# A minibinder against a DUF1292 domain-containing protein

The target is a DUF1292 domain-containing protein from Tissierellia.

Target sequence: MPEKHIFYDALGNEIEFVVKAKFNFDDQEYVALLPAKEIDALTYILKIEMNDDGEEVLVHVDDEELEEATDIYEEIIKNHLQ

Starting binder: SEIKNFKVEVDGEIYDVEVEISELNVKGRTFYVFTAYVEIEGEIYEGIFALTIPKSELEKKIKKTLYKWIKKIKKQLQ

Folding the sequences together gives this model.
Amino acid sequence: MPEKHIFYDALGNEIEFVVKAKFNFDDQEYVALLPAKEIDALTYILKIEMNDDGEEVLVHVDDEELEEATDIYEEIIKNHLQ
Amino acid sequence: SEIKNFKVEVDGEIYDVEVEISELNVKGRTFYVFTAYVEIEGEIYEGIFALTIPKSELEKKIKKTLYKWIKKIKKQLQ
């Protein structure tokens, strides 16, 4: 069973993602998410940050940072599948 | 790779976590990649993690990561 993460759409419906991996580099923490109910879905990579209340929040990764994080994620998954 | 077992206490309950650890070099960085397996309420959970830290800090950081991971799973089961 994978760890899950729940987003809510504009109508309040739950959108369930599977947590594929969590990894860090350069003092930033990332999570790779896969939509749970979509066939052939793409993996999304977000940053994990702490808000002022001490809660983890997921934030958007800009294009240049995303390219590097994606390369790292792909190597981690390739290592896992050996 | 190396297989280790950790005992992690969450909310007064002790969980046995099997961890397979390997080392990976990507873009000049060394990652310690670990895959963790734990049974919670009759289901087996798998998590994949990668850390860039000194090896001397690895075990302590793995324990912290496993604690947060198990606590989050337990919260989702409520």

All structures and outcomes described here are computed predictions, not measurements.

## The paired strands and the target's N-terminus

In round 1, there is reason to expect that Ala50→Arg makes binding much weaker. Binder Ala50, on the fourth strand, pairs its backbone with target Lys22 and Asn24 and rests against target Phe23 and Ile76. With arginine, no reliable binding arrangement emerges. A long, charged side chain probably cannot fit this hydrophobic spot, and the starting design remains the running best.

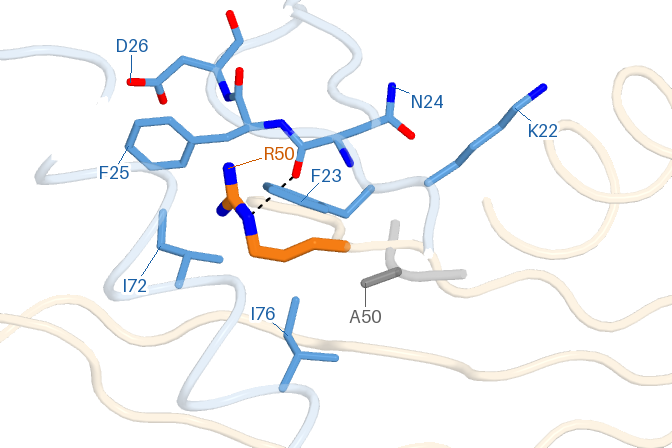
Ala50→Arg near target Phe23 and Ile76, with the old side chain gray, the new one orange and target residues blue. Each close-up shows one of several predicted models, with close polar atoms joined by dashes; the text counts only contacts that most of the models share.

With the running best as the baseline, Gln76→Ala lowers predicted affinity in round 2. Gln76, on the binder's helix, lies against target Lys4 and hydrogen-bonds to its backbone. Alanine keeps no lasting contact, presumably because it lacks both the reach and the amide group. Glutamine stays.

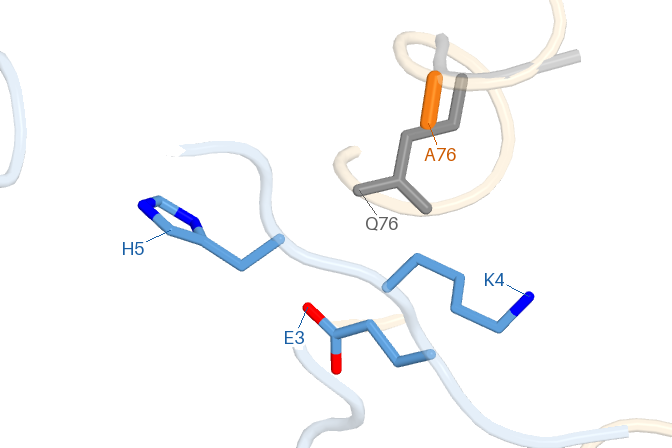
Gln76→Ala beside target Glu3, Lys4 and His5.

The Glu46→Leu variant of round 3 is expected to lose affinity. Binder Glu46 makes a backbone hydrogen bond with target Met1, whereas leucine only grazes Met1 and Pro2. Binder Gln76 also stops packing against target Lys4. Since leucine has the same backbone groups, the effect may be indirect, through the placement of the target's N-terminus. The mutation is dropped.

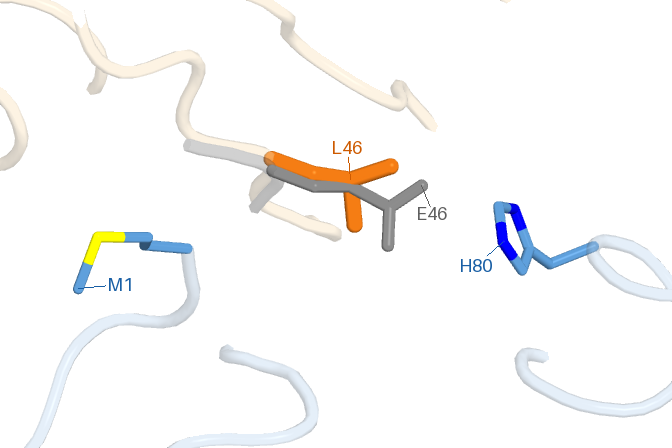
Glu46→Leu with target Met1 and His80.

Round 4 tests Ile48→Leu, which is predicted to outperform the running best. Both isomers pair with the backbone of target Lys22 and touch target Ala21 and His80, but leucine also reaches Ile76 on the target's helix. Binder Thr52 gains a hydrogen bond to the backbone of target Asn24, while binder Ser22 and Val33 lose contacts with that helix. Branching farther from the backbone seems to suit the space between the target's strand and helix. Leu48 is carried forward.

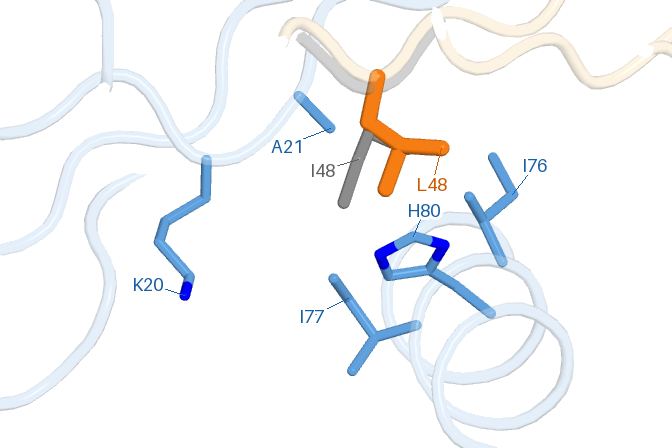
Ile48→Leu among target Ala21, Ile76 and His80.

## The surfaces around target Phe25 and Lys4

Introducing Arg29→Leu in round 5 decreases predicted affinity. Arg29, on the binder's third strand, leans on target Phe25 and forms salt bridges with target Asp26 and Glu68. Leucine retains only the Phe25 contact, and binder Phe31 and Thr52 lose theirs with that ring. Contacts gained elsewhere apparently do not compensate for removing a positive charge from an acidic patch, and arginine stays.

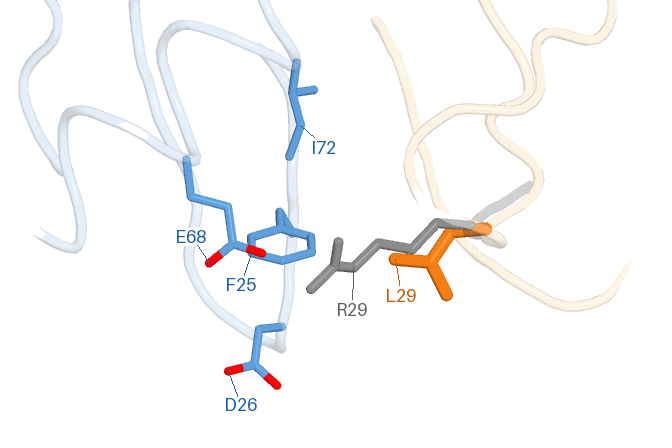
Arg29→Leu near target Phe25, Asp26 and Glu68.

Round 6 repeats Gln76→Ala, now alongside Leu48, and there is reason to expect weaker binding. The packing and hydrogen bond at target Lys4 disappear as before, suggesting that they matter in both backgrounds. Glutamine is retained.

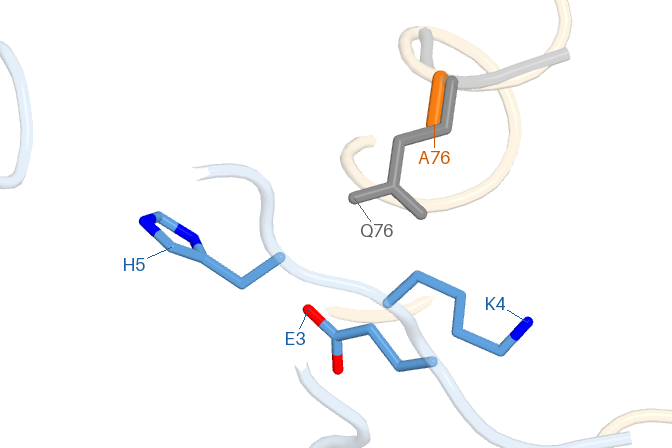
Gln76→Ala with target Glu3, Lys4 and His5.

Relative to the running best, Ala50→Met in round 7 sharply lowers predicted affinity and is discarded. Alanine's strand pairing and packing give way to a complex that cannot be modelled with confidence. Hydrophobic methionine fares poorly just as arginine does, which points to size as the likely constraint where the two backbones meet.

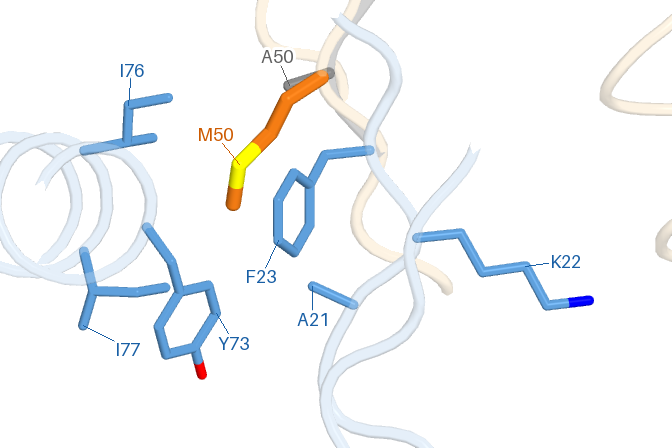
Ala50→Met near target Phe23, Tyr73 and Ile76.

The Arg29→Lys/Glu43→Asp/Ile44→Val/Phe49→Tyr variant of round 8 is expected to lose affinity. Binder Lys29 keeps target Phe25 and Asp26 but misses Glu68. Binder Asp43 and Val44 preserve the contacts with target Met1, as Tyr49 does with target Lys22. Elsewhere, binder Thr52 and Gln76 lose packing against target Phe25 and Lys4, respectively. Lysine may span two carboxylates less readily than arginine, but no single mutation can be blamed. None is kept.

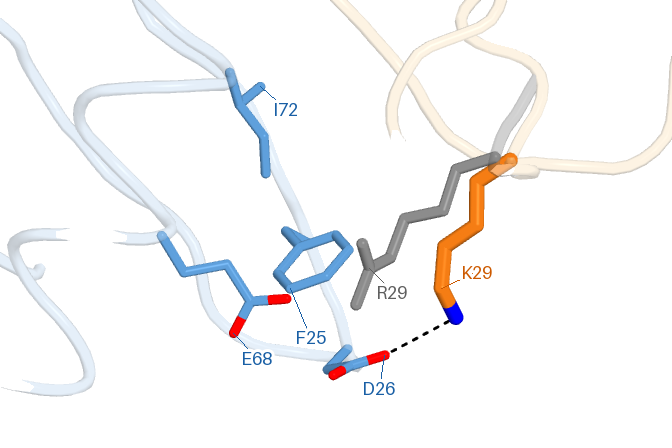
Arg29→Lys beside target Phe25, Asp26 and Glu68.

Round 9 tests Phe31→Arg, which is predicted to fall far below the running best. Binder Phe31, on the third strand, packs against target Phe25 and Ile72. Arginine keeps Ile72 but trades Phe25 for a salt bridge with target Glu68. The binder shifts, and its Leu24, Val26 and Lys27 lose packing along the target's helix. An ion pair appears to be a poor substitute for the aromatic ring, which stays.

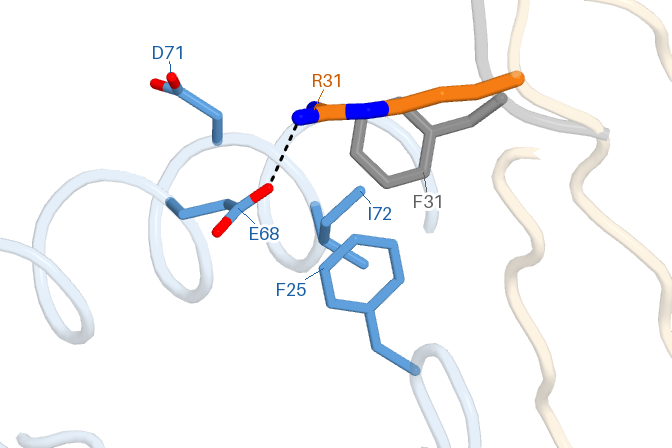
Phe31→Arg near target Phe25, Glu68 and Ile72, with the old binder laid onto the new pose.

Introducing Thr52→Arg in round 10 greatly decreases predicted affinity. Binder Thr52, in the loop after the fourth strand, hydrogen-bonds with target Asn24 and touches target Phe25. The arginine variant finds no convincing placement and is set aside. A compact hydroxyl-bearing residue may finish the strand pairing in a way that a long cation cannot.

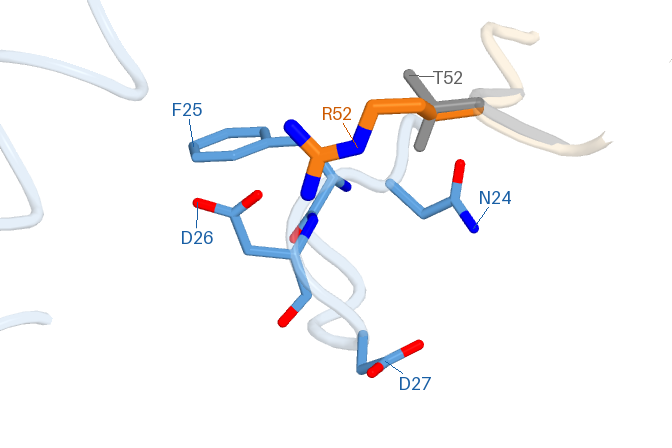
Thr52→Arg near target Asn24 and Phe25, with the variant laid onto the earlier design's pose.

## The binder's fourth strand and its flanks

In round 11, there is reason to expect that Leu48→Gln makes binding much weaker. Binder Leu48 sits among target Ala21, Ile76 and His80, while the glutamine variant yields no dependable complex. The side chains are similar in size, so the cost of burying a polar amide is a plausible cause. Leucine remains.

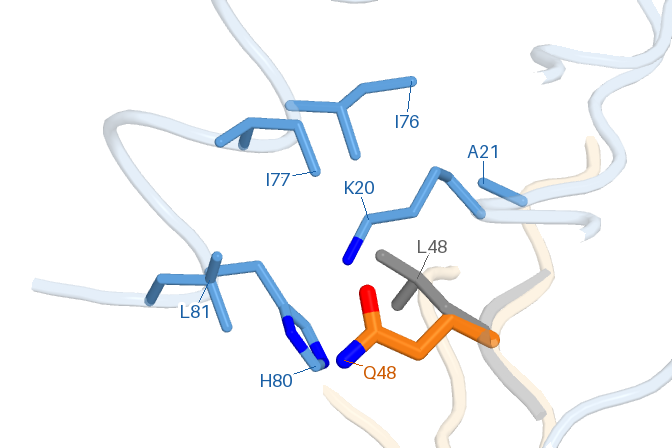
Leu48→Gln among target Ala21, Ile76 and His80.

With the running best as the baseline, Tyr45→Trp raises predicted affinity in round 12. Tyrosine on the binder's fourth strand touches only target Met1, whereas tryptophan covers Pro2 as well. The broader indole ring probably offers a better platform for these nonpolar N-terminal residues. Trp45 joins Leu48 in the running best.

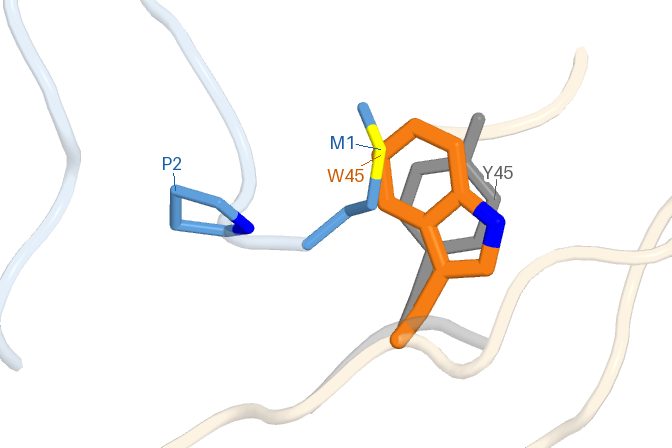
Tyr45→Trp beside target Met1 and Pro2.

The Leu24→Tyr variant of round 13 is expected to lose a great deal of affinity. Leu24, on the binder's second strand, lies against Glu75, Ile76 and Asn79 of the target's helix, and tyrosine keeps only Asn79. Binder Thr52 also loses a hydrogen bond to target Asn24, and binder Trp69 its contact with target Glu3. The rigid ring may be too large to settle against the helix, and leucine is retained.

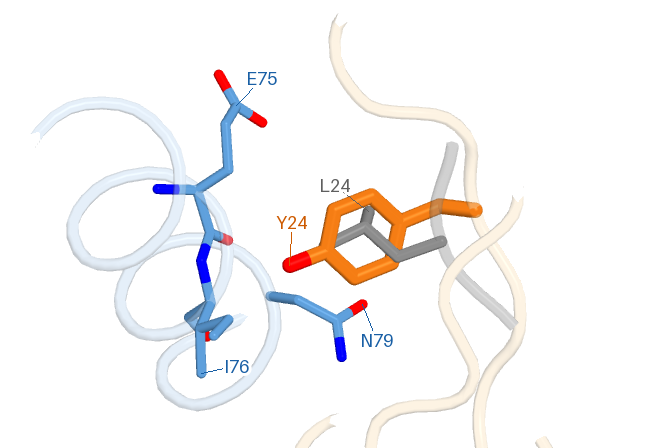
Leu24→Tyr with target Glu75, Ile76 and Asn79.

Round 14 tests Lys27→Arg, which is predicted to roughly match the running best. This binder loop residue keeps its salt bridge with target Asp71, adds one with target Glu68 and moves its packing from the former to the latter. Either cation seems adequate, perhaps because water competes for such ion pairs. Lys27 stays.

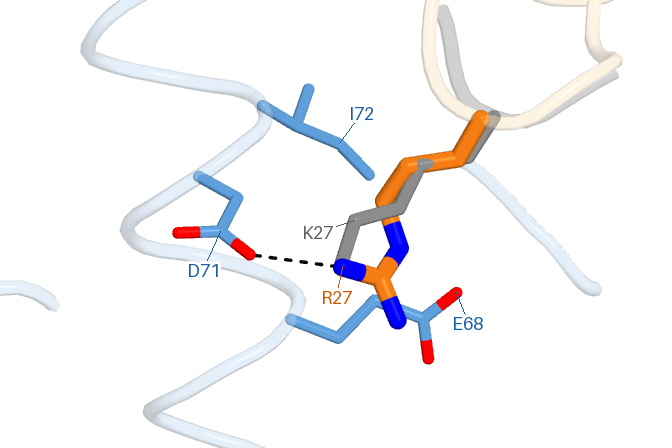
Lys27→Arg near target Glu68 and Asp71.

Introducing Trp69→Arg in round 15 greatly decreases predicted affinity. Trp69, on the binder's helix, packs against target Glu3, and arginine keeps that contact while adding a salt bridge. However, binder Trp45 loses target Pro2, binder Lys72 its packing against Glu3, and binder Gln76 its hydrogen bond to target Lys4. The indole may help hold the whole N-terminal segment in place, and it is kept.

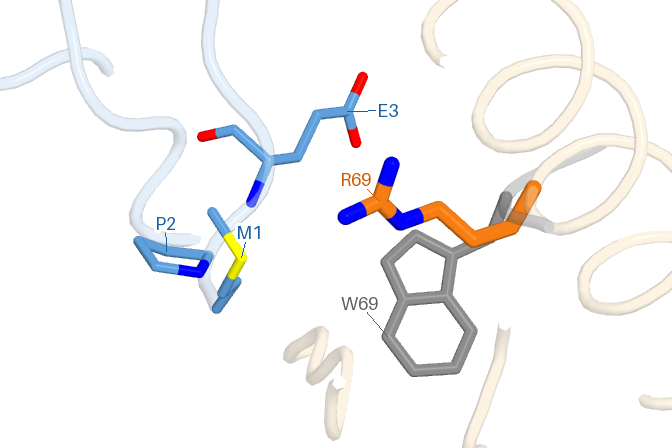
Trp69→Arg beside target Met1, Pro2 and Glu3.

## Along the target's helix

In round 16, there is reason to expect that Leu48→Val makes binding much weaker. Valine preserves the backbone pairing and the contacts with target Ala21 and His80 but falls short of target Ile76. Although binder Val33 now touches that residue, the smaller side chain at position 48 probably leaves the site underfilled. The mutation is dropped.

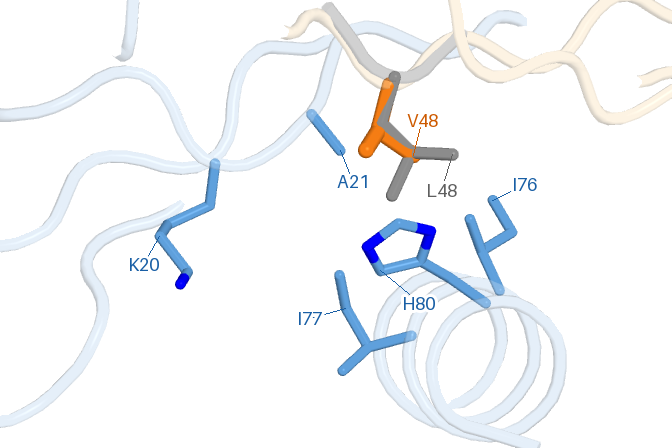
Leu48→Val among target Ala21, Ile76 and His80.

Relative to the running best, Leu48→Ile in round 17 lowers predicted affinity. Restoring the starting residue removes its contact with target Ile76, mirroring round 4. The penalty is milder than for valine, possibly because isoleucine fills more space. Leu48 stays.

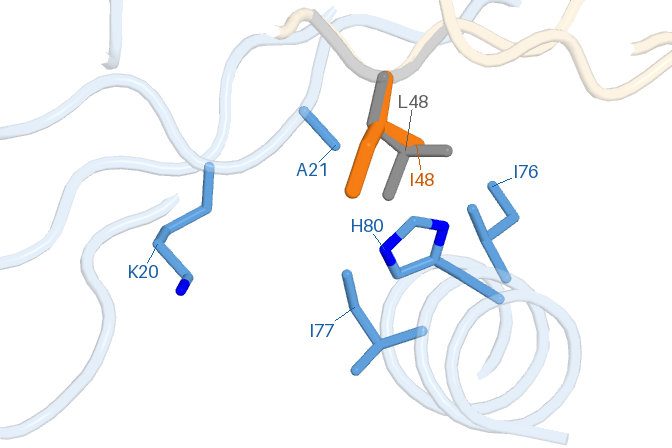
Leu48→Ile near target Ala21, Ile76 and His80.

The Val26→His/Trp45→Tyr/Leu48→Ile/Lys63→Arg variant of round 18 is expected to lose a great deal of affinity. On the binder's second strand, His26 still touches target Glu75 but exchanges valine's packing against target Ile72 for a hydrogen bond to target Asp71. Binder Tyr45 and Ile48 give up target Pro2 and Ile76, respectively, and position 63 makes no stable contact in either form. Undoing two earlier gains probably contributes, although the effects cannot be separated. The set is discarded.

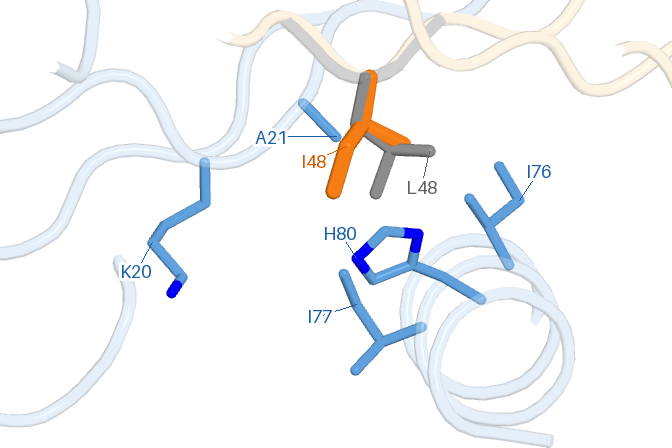
Leu48→Ile with target Ala21, Ile76 and His80.

Round 19 tests Glu23→Ile/Val26→His/Ser56→Lys/Lys72→Asn, which is predicted to outperform the running best. Binder His26 again trades target Ile72 for a hydrogen bond to target Asp71, against which binder Lys27 no longer packs. Binder positions 23 and 56 previously had no stable contact, and now Ile23 merely brushes target Asn79 while Lys56 still has none.

On the binder's helix, Lys72 touches target Glu3 and pairs with target Glu56, but lies near the like charge of target Lys22. Asn72 replaces all this with a hydrogen bond to Glu3. Relief of repulsion and the new hydrogen bonds may help, but no mutation can be credited individually. All four are carried forward.

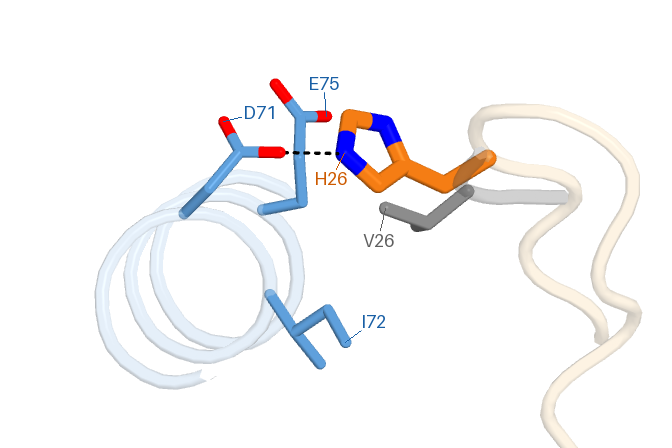
Val26→His beside target Asp71, Ile72 and Glu75.

## The interface as a whole

The best design overall carries Glu23→Ile/Val26→His/Tyr45→Trp/Ile48→Leu/Ser56→Lys/Lys72→Asn and is predicted to bind far better than the start.

Final binder: SEIKNFKVEVDGEIYDVEVEISILNHKGRTFYVFTAYVEIEGEIWEGLFALTIPKKELEKKIKKTLYKWIKNIKKQLQ

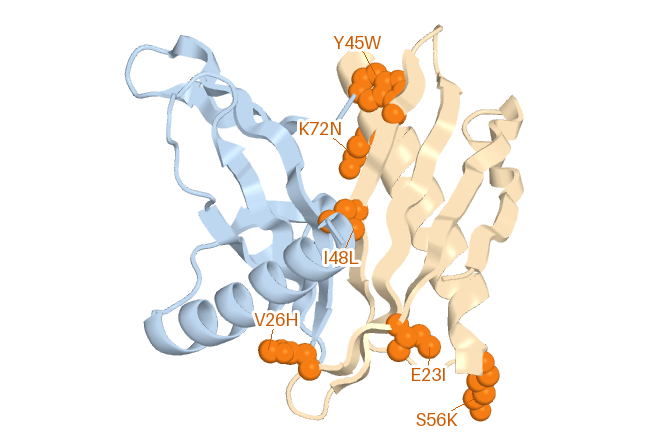
The final complex, with the target pale blue, the binder pale orange and side chains that differ from the start as orange spheres.

The predictions favor a binder strand paired with the backbone of target Lys22 and Asn24, bearing closely fitted side chains: leucine at 48 to reach target Ile76, a small alanine at 50 and threonine just beyond at 52. Binder Leu24 and Phe31 extend the nonpolar contact to the target's helix and Phe25. The neighboring acidic patch favors arginine at binder position 29 and accepts either lysine or arginine at 27. Along the target's N-terminus, the preferred binder residues are the broad rings of Trp45 and Trp69, together with Glu46 and the hydrogen-bonding Gln76. Binder His26 and Asn72 have support only as part of a set.

The predictions argue against bulky replacements at binder positions 24, 50 and 52, polar or β-branched residues at 48, and giving up the aromatic ring at 31 or 69 in exchange for a salt bridge.